Designing a minibinder against a Granulicella nucleotidyltransferase

A phenylalanine on a loop marks our site on the target, a nucleotidyltransferase family protein from Granulicella tundricola. Nearby lies a helical surface that mixes hydrophobic and charged side chains.

The target sequence: MRKAVRVLAEHGIPSLVVGGYAVQEHGYARFTSDVDIVVPDVAAAMERLSISGFRVNPGSSMTLTDRVSKVEIDLLPGDGAVGPGPLMLPLPAVVSEEPTIATLRTLIEIKLSSYLGSPVSRLRDLADVIELIKANDLDESFALHEAVAGKFIEVLRDMRAEGNRSK

The starting minibinder, 79 residues long: SSRPPLTLEEAERRAQEVRERAKRAADEIYDRYERRYLEGGEPLETFSENYRKAQRGLNRAFEAEMEDIKERLAAGLRQ

In silico complex, binder last:
Amino acid sequence: MRKAVRVLAEHGIPSLVVGGYAVQEHGYARFTSDVDIVVPDVAAAMERLSISGFRVNPGSSMTLTDRVSKVEIDLLPGDGAVGPGPLMLPLPAVVSEEPTIATLRTLIEIKLSSYLGSPVSRLRDLADVIELIKANDLDESFALHEAVAGKFIEVLRDMRAEGNRSK
Amino acid sequence: SSRPPLTLEEAERRAQEVRERAKRAADEIYDRYERRYLEGGEPLETFSENYRKAQRGLNRAFEAEMEDIKERLAAGLRQ
Repeated sequence: MRKAVRVLAEHGIPSLVVGGYAVQEHGYARFTSDVDIVVPDVAAAMERLSISGFRVNPGSSMTLTDRVSKVEIDLLPGDGAVGPGPLMLPLPAVVSEEPTIATLRTLIEIKLSSYLGSPVSRLRDLADVIELIKANDLDESFALHEAVAGKFIEVLRDMRAEGNRSK
Repeated sequence: SSRPPLTLEEAERRAQEVRERAKRAADEIYDRYERRYLEGGEPLETFSENYRKAQRGLNRAFEAEMEDIKERLAAGLRQ
């Protein structure tokens, strides 16, 4: 992760870390295999990484592997769709050699949007939201984009109803 | 007994094997608890709690294996 972010920063490319790594940084230490990085221009980022110690994965326009560590990097387009969900990925603006981690709000918004777009295939995103709520003691006052705020409230209510019954 | 030092090539190969094994285990955990939730009717909170515990346990084991590889590589580089 740090190597990829440094290469992007050396070329003036803004980046934002999302996905499982951001989930870990916000208090849910689950296993994650890939590093998910949002960039303004995936093709430009792919090109710079491919000459700086990363191999483009065969048949992929968005995925590379570190030649030394074998860690996979997934690049995601800023202002790009989050599947068929209601929200777009943020457009990163920060150029930094240190990883810029998505805020808790942004991370939950992305995951709820992803889940709403494909609930059966994106159950992992809902599981992440539930555990982030617990780890950060979130409640109804936590501000989210209106397109996903209703789902967030439903999740909170479901968690509380079940928690009360099992106690 | 001591864990033997590793060359760079040996450390890279072992790290890749550890990552691939952890990835398969993570997918198996997800599939198991997804099935319990979607087909078995487990409550959402029960799914999330059990899935979280299994994923945290896997992550701890993975990090421990990767740290061992790093320490043995460092020992090998020092001779």

Every structure and binding effect here is computed, not measured. Each round alters the template, meaning the best design so far, and all changes are to the binder.

What happens when we make E49D+A54G+Q55L in helix 2? The variant outperforms the starting design in silico. Q55 only grazes the target, whereas L55 rests against target R30 and forms a backbone-to-backbone hydrogen bond with target F31. Shortening E49 gives up a salt bridge to target K134 but also ends a close approach to the like-charged target E131. Position 54 makes no lasting contact either way, and binder E34 and F47 lose some packing. We cannot divide the credit, and all three changes enter the template.

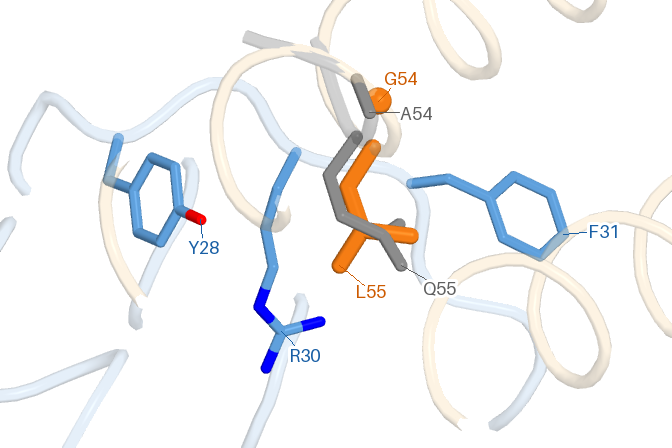
Q55L and A54G are shown near target Y28, R30 and F31, with old side chains gray, new ones orange and target residues blue. Dashes in these pictures mark polar contacts in a single prediction; the description keeps to bonds found in a majority of the models.

How does Y30F+L58M fare? It underperforms the template in silico by a wide margin. Binder Y30 lies against target R124 and binder L58 against target F31, but the variant cannot be placed reliably on the target. Either the missing hydroxyl or the more flexible methionine could be responsible, and we keep neither.

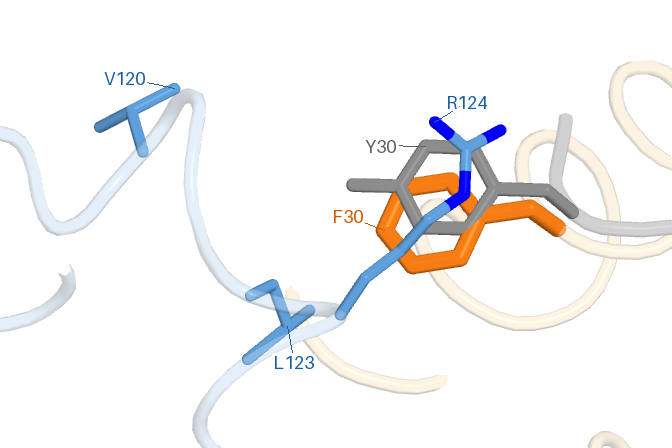
Y30F is shown with target V120, L123 and R124.

What about K23N, alone in helix 1? In silico, it underperforms badly. K23 touches target S33 and forms a salt bridge with target E72, and with asparagine no dependable binding arrangement emerges. A short, neutral amide probably cannot replace lysine's reach and charge.

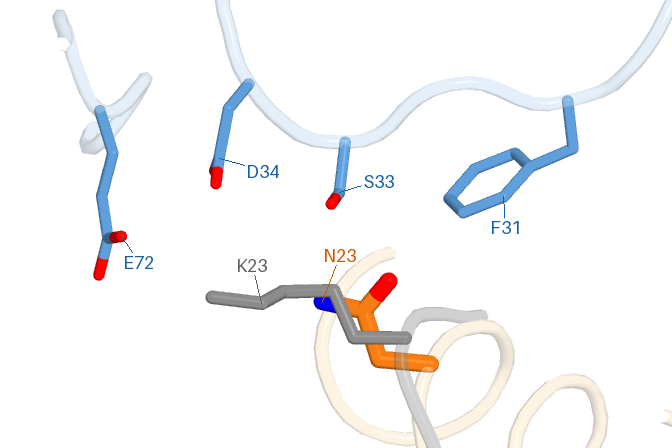
K23N, overlaid on the template's pose, appears with target F31, S33, D34 and E72.

And if we try K23P+L38N? This pair also underperforms heavily in silico, with no convincing placement. Proline removes the same salt bridge and may distort the helix. Binder L38 only brushes target V120, so the previous round makes position 23 the likelier cause, without clearing L38N.

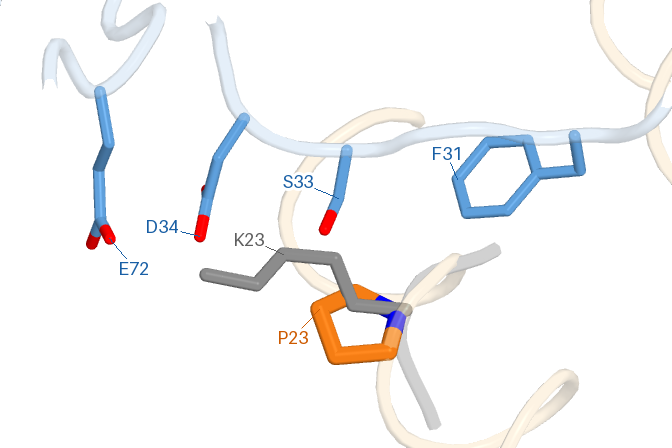
K23P is laid onto the template's pose beside target F31, S33, D34 and E72.

What does R52Q do in helix 2? The result underperforms the template severely in silico. R52 lies against target Y28 and pairs with target E131, although it also sits near the positive target K134. The glutamine variant has no trustworthy pose, suggesting that the packing and salt bridge outweigh that repulsion.

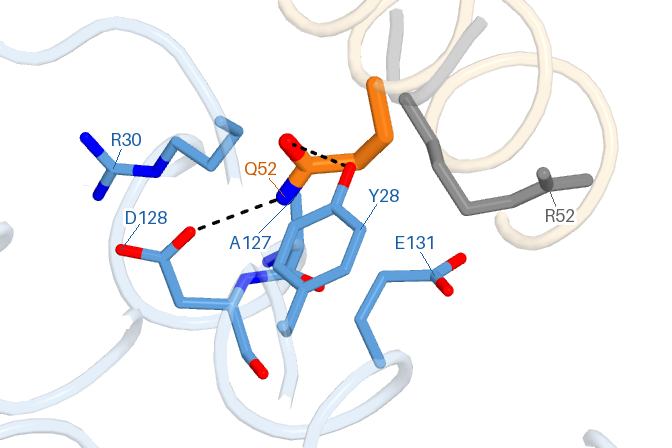
R52Q is drawn among target Y28, R30, A127, D128 and E131.

Where does E45L take us? It outperforms the template in silico. E45 forms a salt bridge with target K134 and touches target E162. Leucine loses the bridge but settles against target M159 and E162, while its backbone hydrogen-bonds to the latter. A nonpolar side chain plausibly suits these neighbors better than an acid beside another acid. L45 is carried forward.

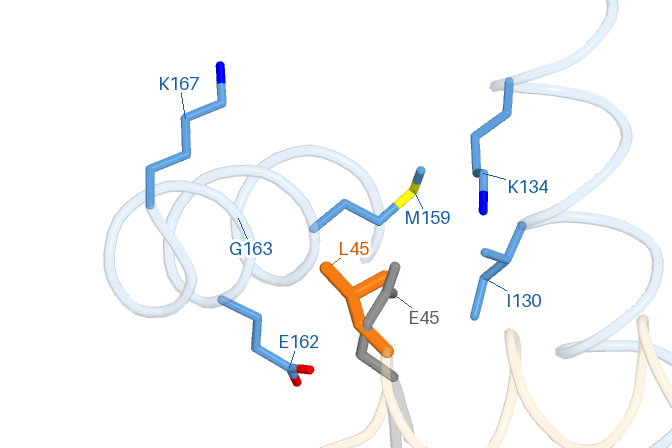
E45L appears with target I130, K134, M159 and E162.

What follows from removing a hydroxyl with Y37F? The variant ties with the template in silico. Either ring leans on target L123, so the hydroxyl seems to contribute little. We keep Y37.

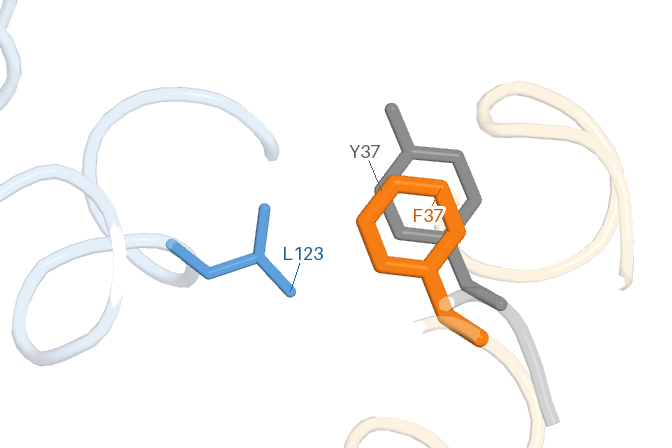
Y37F is shown beside target L123.

How is L58Y received? It underperforms sharply in silico. Leucine sits against target F31, and with tyrosine the complex is no longer predicted with confidence. Aromatic rings often pair well, but this one may be too bulky or polar for the space. L58 stays.

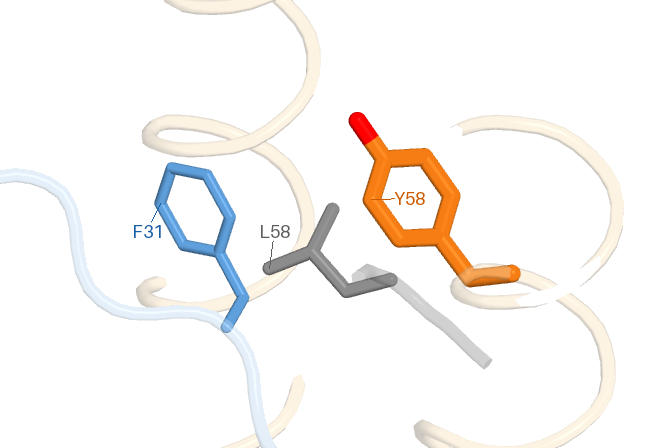
L58Y is shown next to target F31.

What do we expect of R56Q? In silico, this change outperforms the template, and we adopt it. Both arginine and glutamine lie against target Y28, so the contacts do not explain the gain. Compare R52Q: the same substitution one helical turn away has the opposite result.

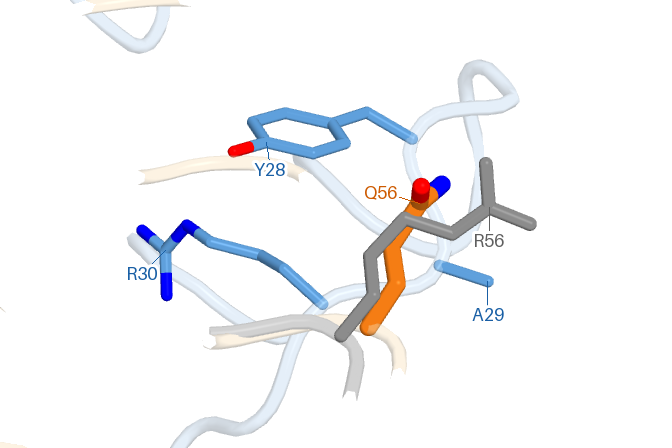
R56Q appears alongside target Y28, A29 and R30.

What comes of L45A+F47Y+L55K? The combination underperforms by a long way in silico. Alanine keeps its contact with target E162 but loses leucine's packing against target I130 and M159. K55 retains the backbone hydrogen bond to target F31, yet brings a positive charge close to target R30. Y47 touches target L123 and A127 just as phenylalanine does. Lost packing and repulsion are both plausible causes, and the template stands.

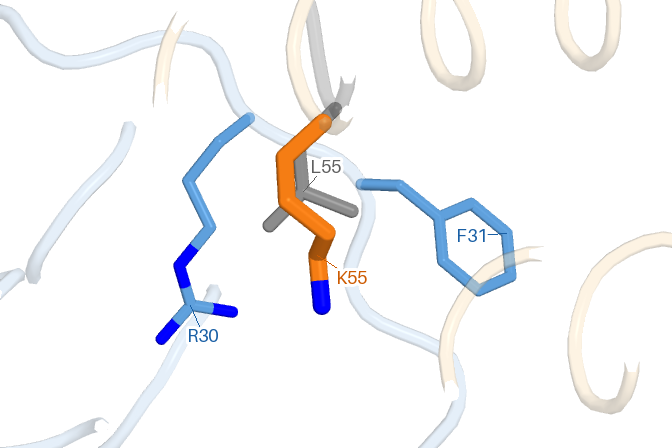
L55K is drawn with target R30 and F31.

How about R19I+P43A+S48F? This set greatly underperforms in silico, leaving the binder's position uncertain. In the template, R19 hydrogen-bonds to the backbone of target S69 and touches target V71, while P43 merely skims target E162. Binder S48 fits against target I130 and hydrogen-bonds to target E131. Phenylalanine may crowd that spot, and isoleucine cannot supply arginine's hydrogen bond, but neither effect is isolated.

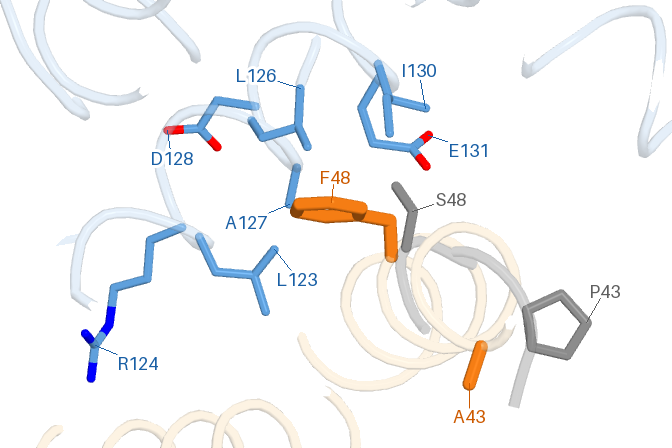
S48F and P43A, superimposed on the template's pose, appear near target L126, A127, I130 and E131.

What happens with F62M? It underperforms in silico, though less drastically. Methionine still touches target F31, so the contact survives. Presumably a broad, rigid ring complements that phenylalanine better than a flexible chain, and F62 remains.

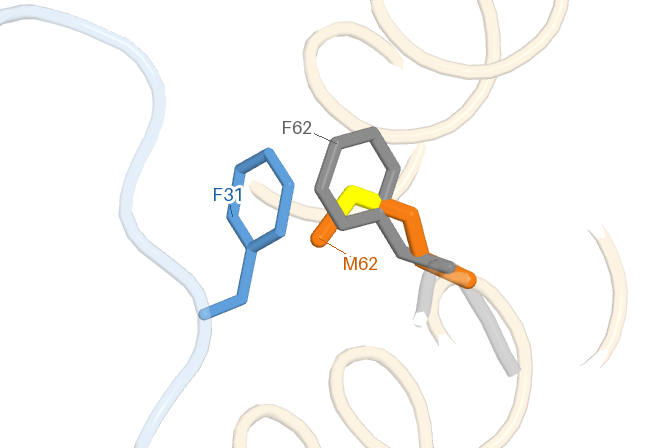
F62M is pictured beside target F31.

What does A26Q+Y51V bring? The pair outperforms the template in silico. Like alanine, Q26 lies against target F31, and it adds a hydrogen bond to that residue's backbone. V51 gives up tyrosine's contact with target A127 and scarcely reaches target Y28. Elsewhere, binder E34 and L38 now meet target L123, and E34 forms a salt bridge with target R124. The binder may be settling differently, though we cannot say which change drives this. Both are kept.

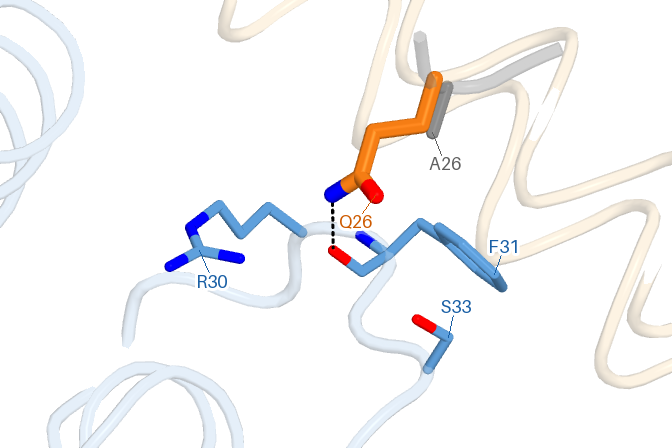
A26Q is shown with target R30, F31 and S33.

What if we then make Q26L? It performs on a par with the template in silico. Leucine preserves the packing against target F31 without the hydrogen bond, so that bond alone is unlikely to explain the previous gain. We retain Q26.

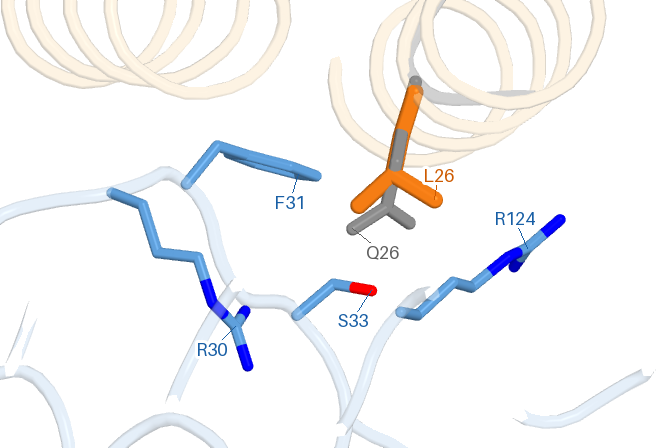
Q26L appears among target R30, F31, S33 and R124.

How does N59L compare? In silico, the two designs are about level. Leucine loses a hydrogen bond to target Q24, still touches target R30 and F31, and adds target A29. Binder Q56 trades its packing against target Y28 for a hydrogen bond to the A29 backbone, while binder E12 and L44 lose touch with target V68 and L126, respectively. These shifts may cancel, and N59 stays.

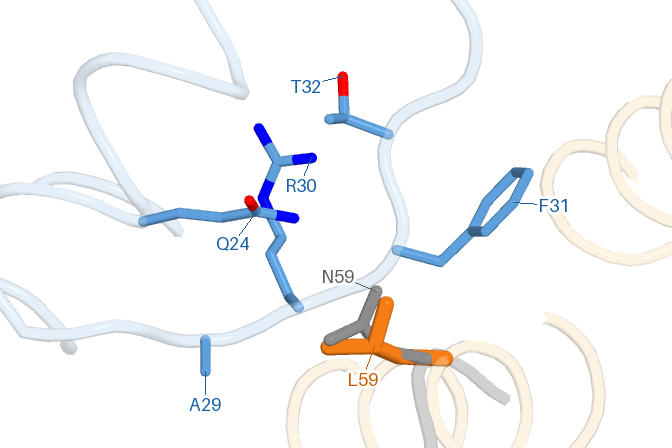
N59L is drawn with target Q24, A29, R30 and F31.

The best design overall carries A26Q+E45L+E49D+Y51V+A54G+Q55L+R56Q. It far outperforms the start in silico, with a confidently predicted interface.

Its sequence: SSRPPLTLEEAERRAQEVRERAKRAQDEIYDRYERRYLEGGEPLLTFSDNVRKGLQGLNRAFEAEMEDIKERLAAGLRQ

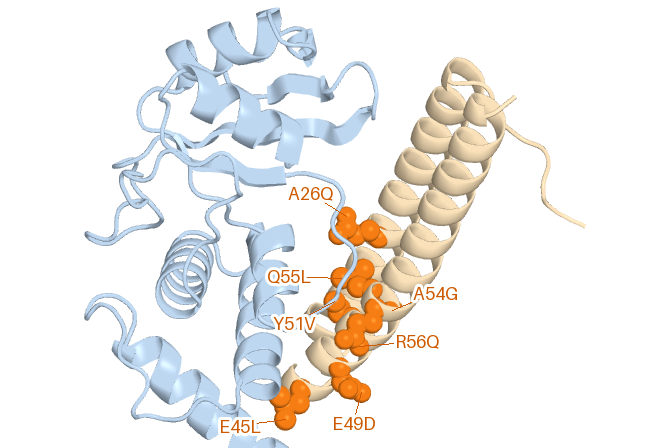
The whole final complex shows the target in pale blue, the binder in pale orange and the side chains that differ from the start as orange spheres.

So what does this target want? The predictions favor enclosing target F31 with binder A22, Q26, L58, N59 and F62, with L55 bonding to it through the backbone. Leucine is preferred at 58 and an aromatic ring at 62, while 26 and 59 accept either their amide or leucine. They also favor long, positive side chains at binder 23 and 52, with K23 facing target D34 and E72, and R52 facing target E131.

On the target's helices, the predictions favor hydrophobic packing: binder L45 against target M159, binder F47 against target L123 and A127, and tyrosine or phenylalanine at binder 37. They argue against neutralizing K23 or R52 and against tyrosine at 58. More tentatively, because these changes come only in combinations, they disfavor bulk at 48, alanine at 45, a positive charge at 55, and replacing R19 or Y30.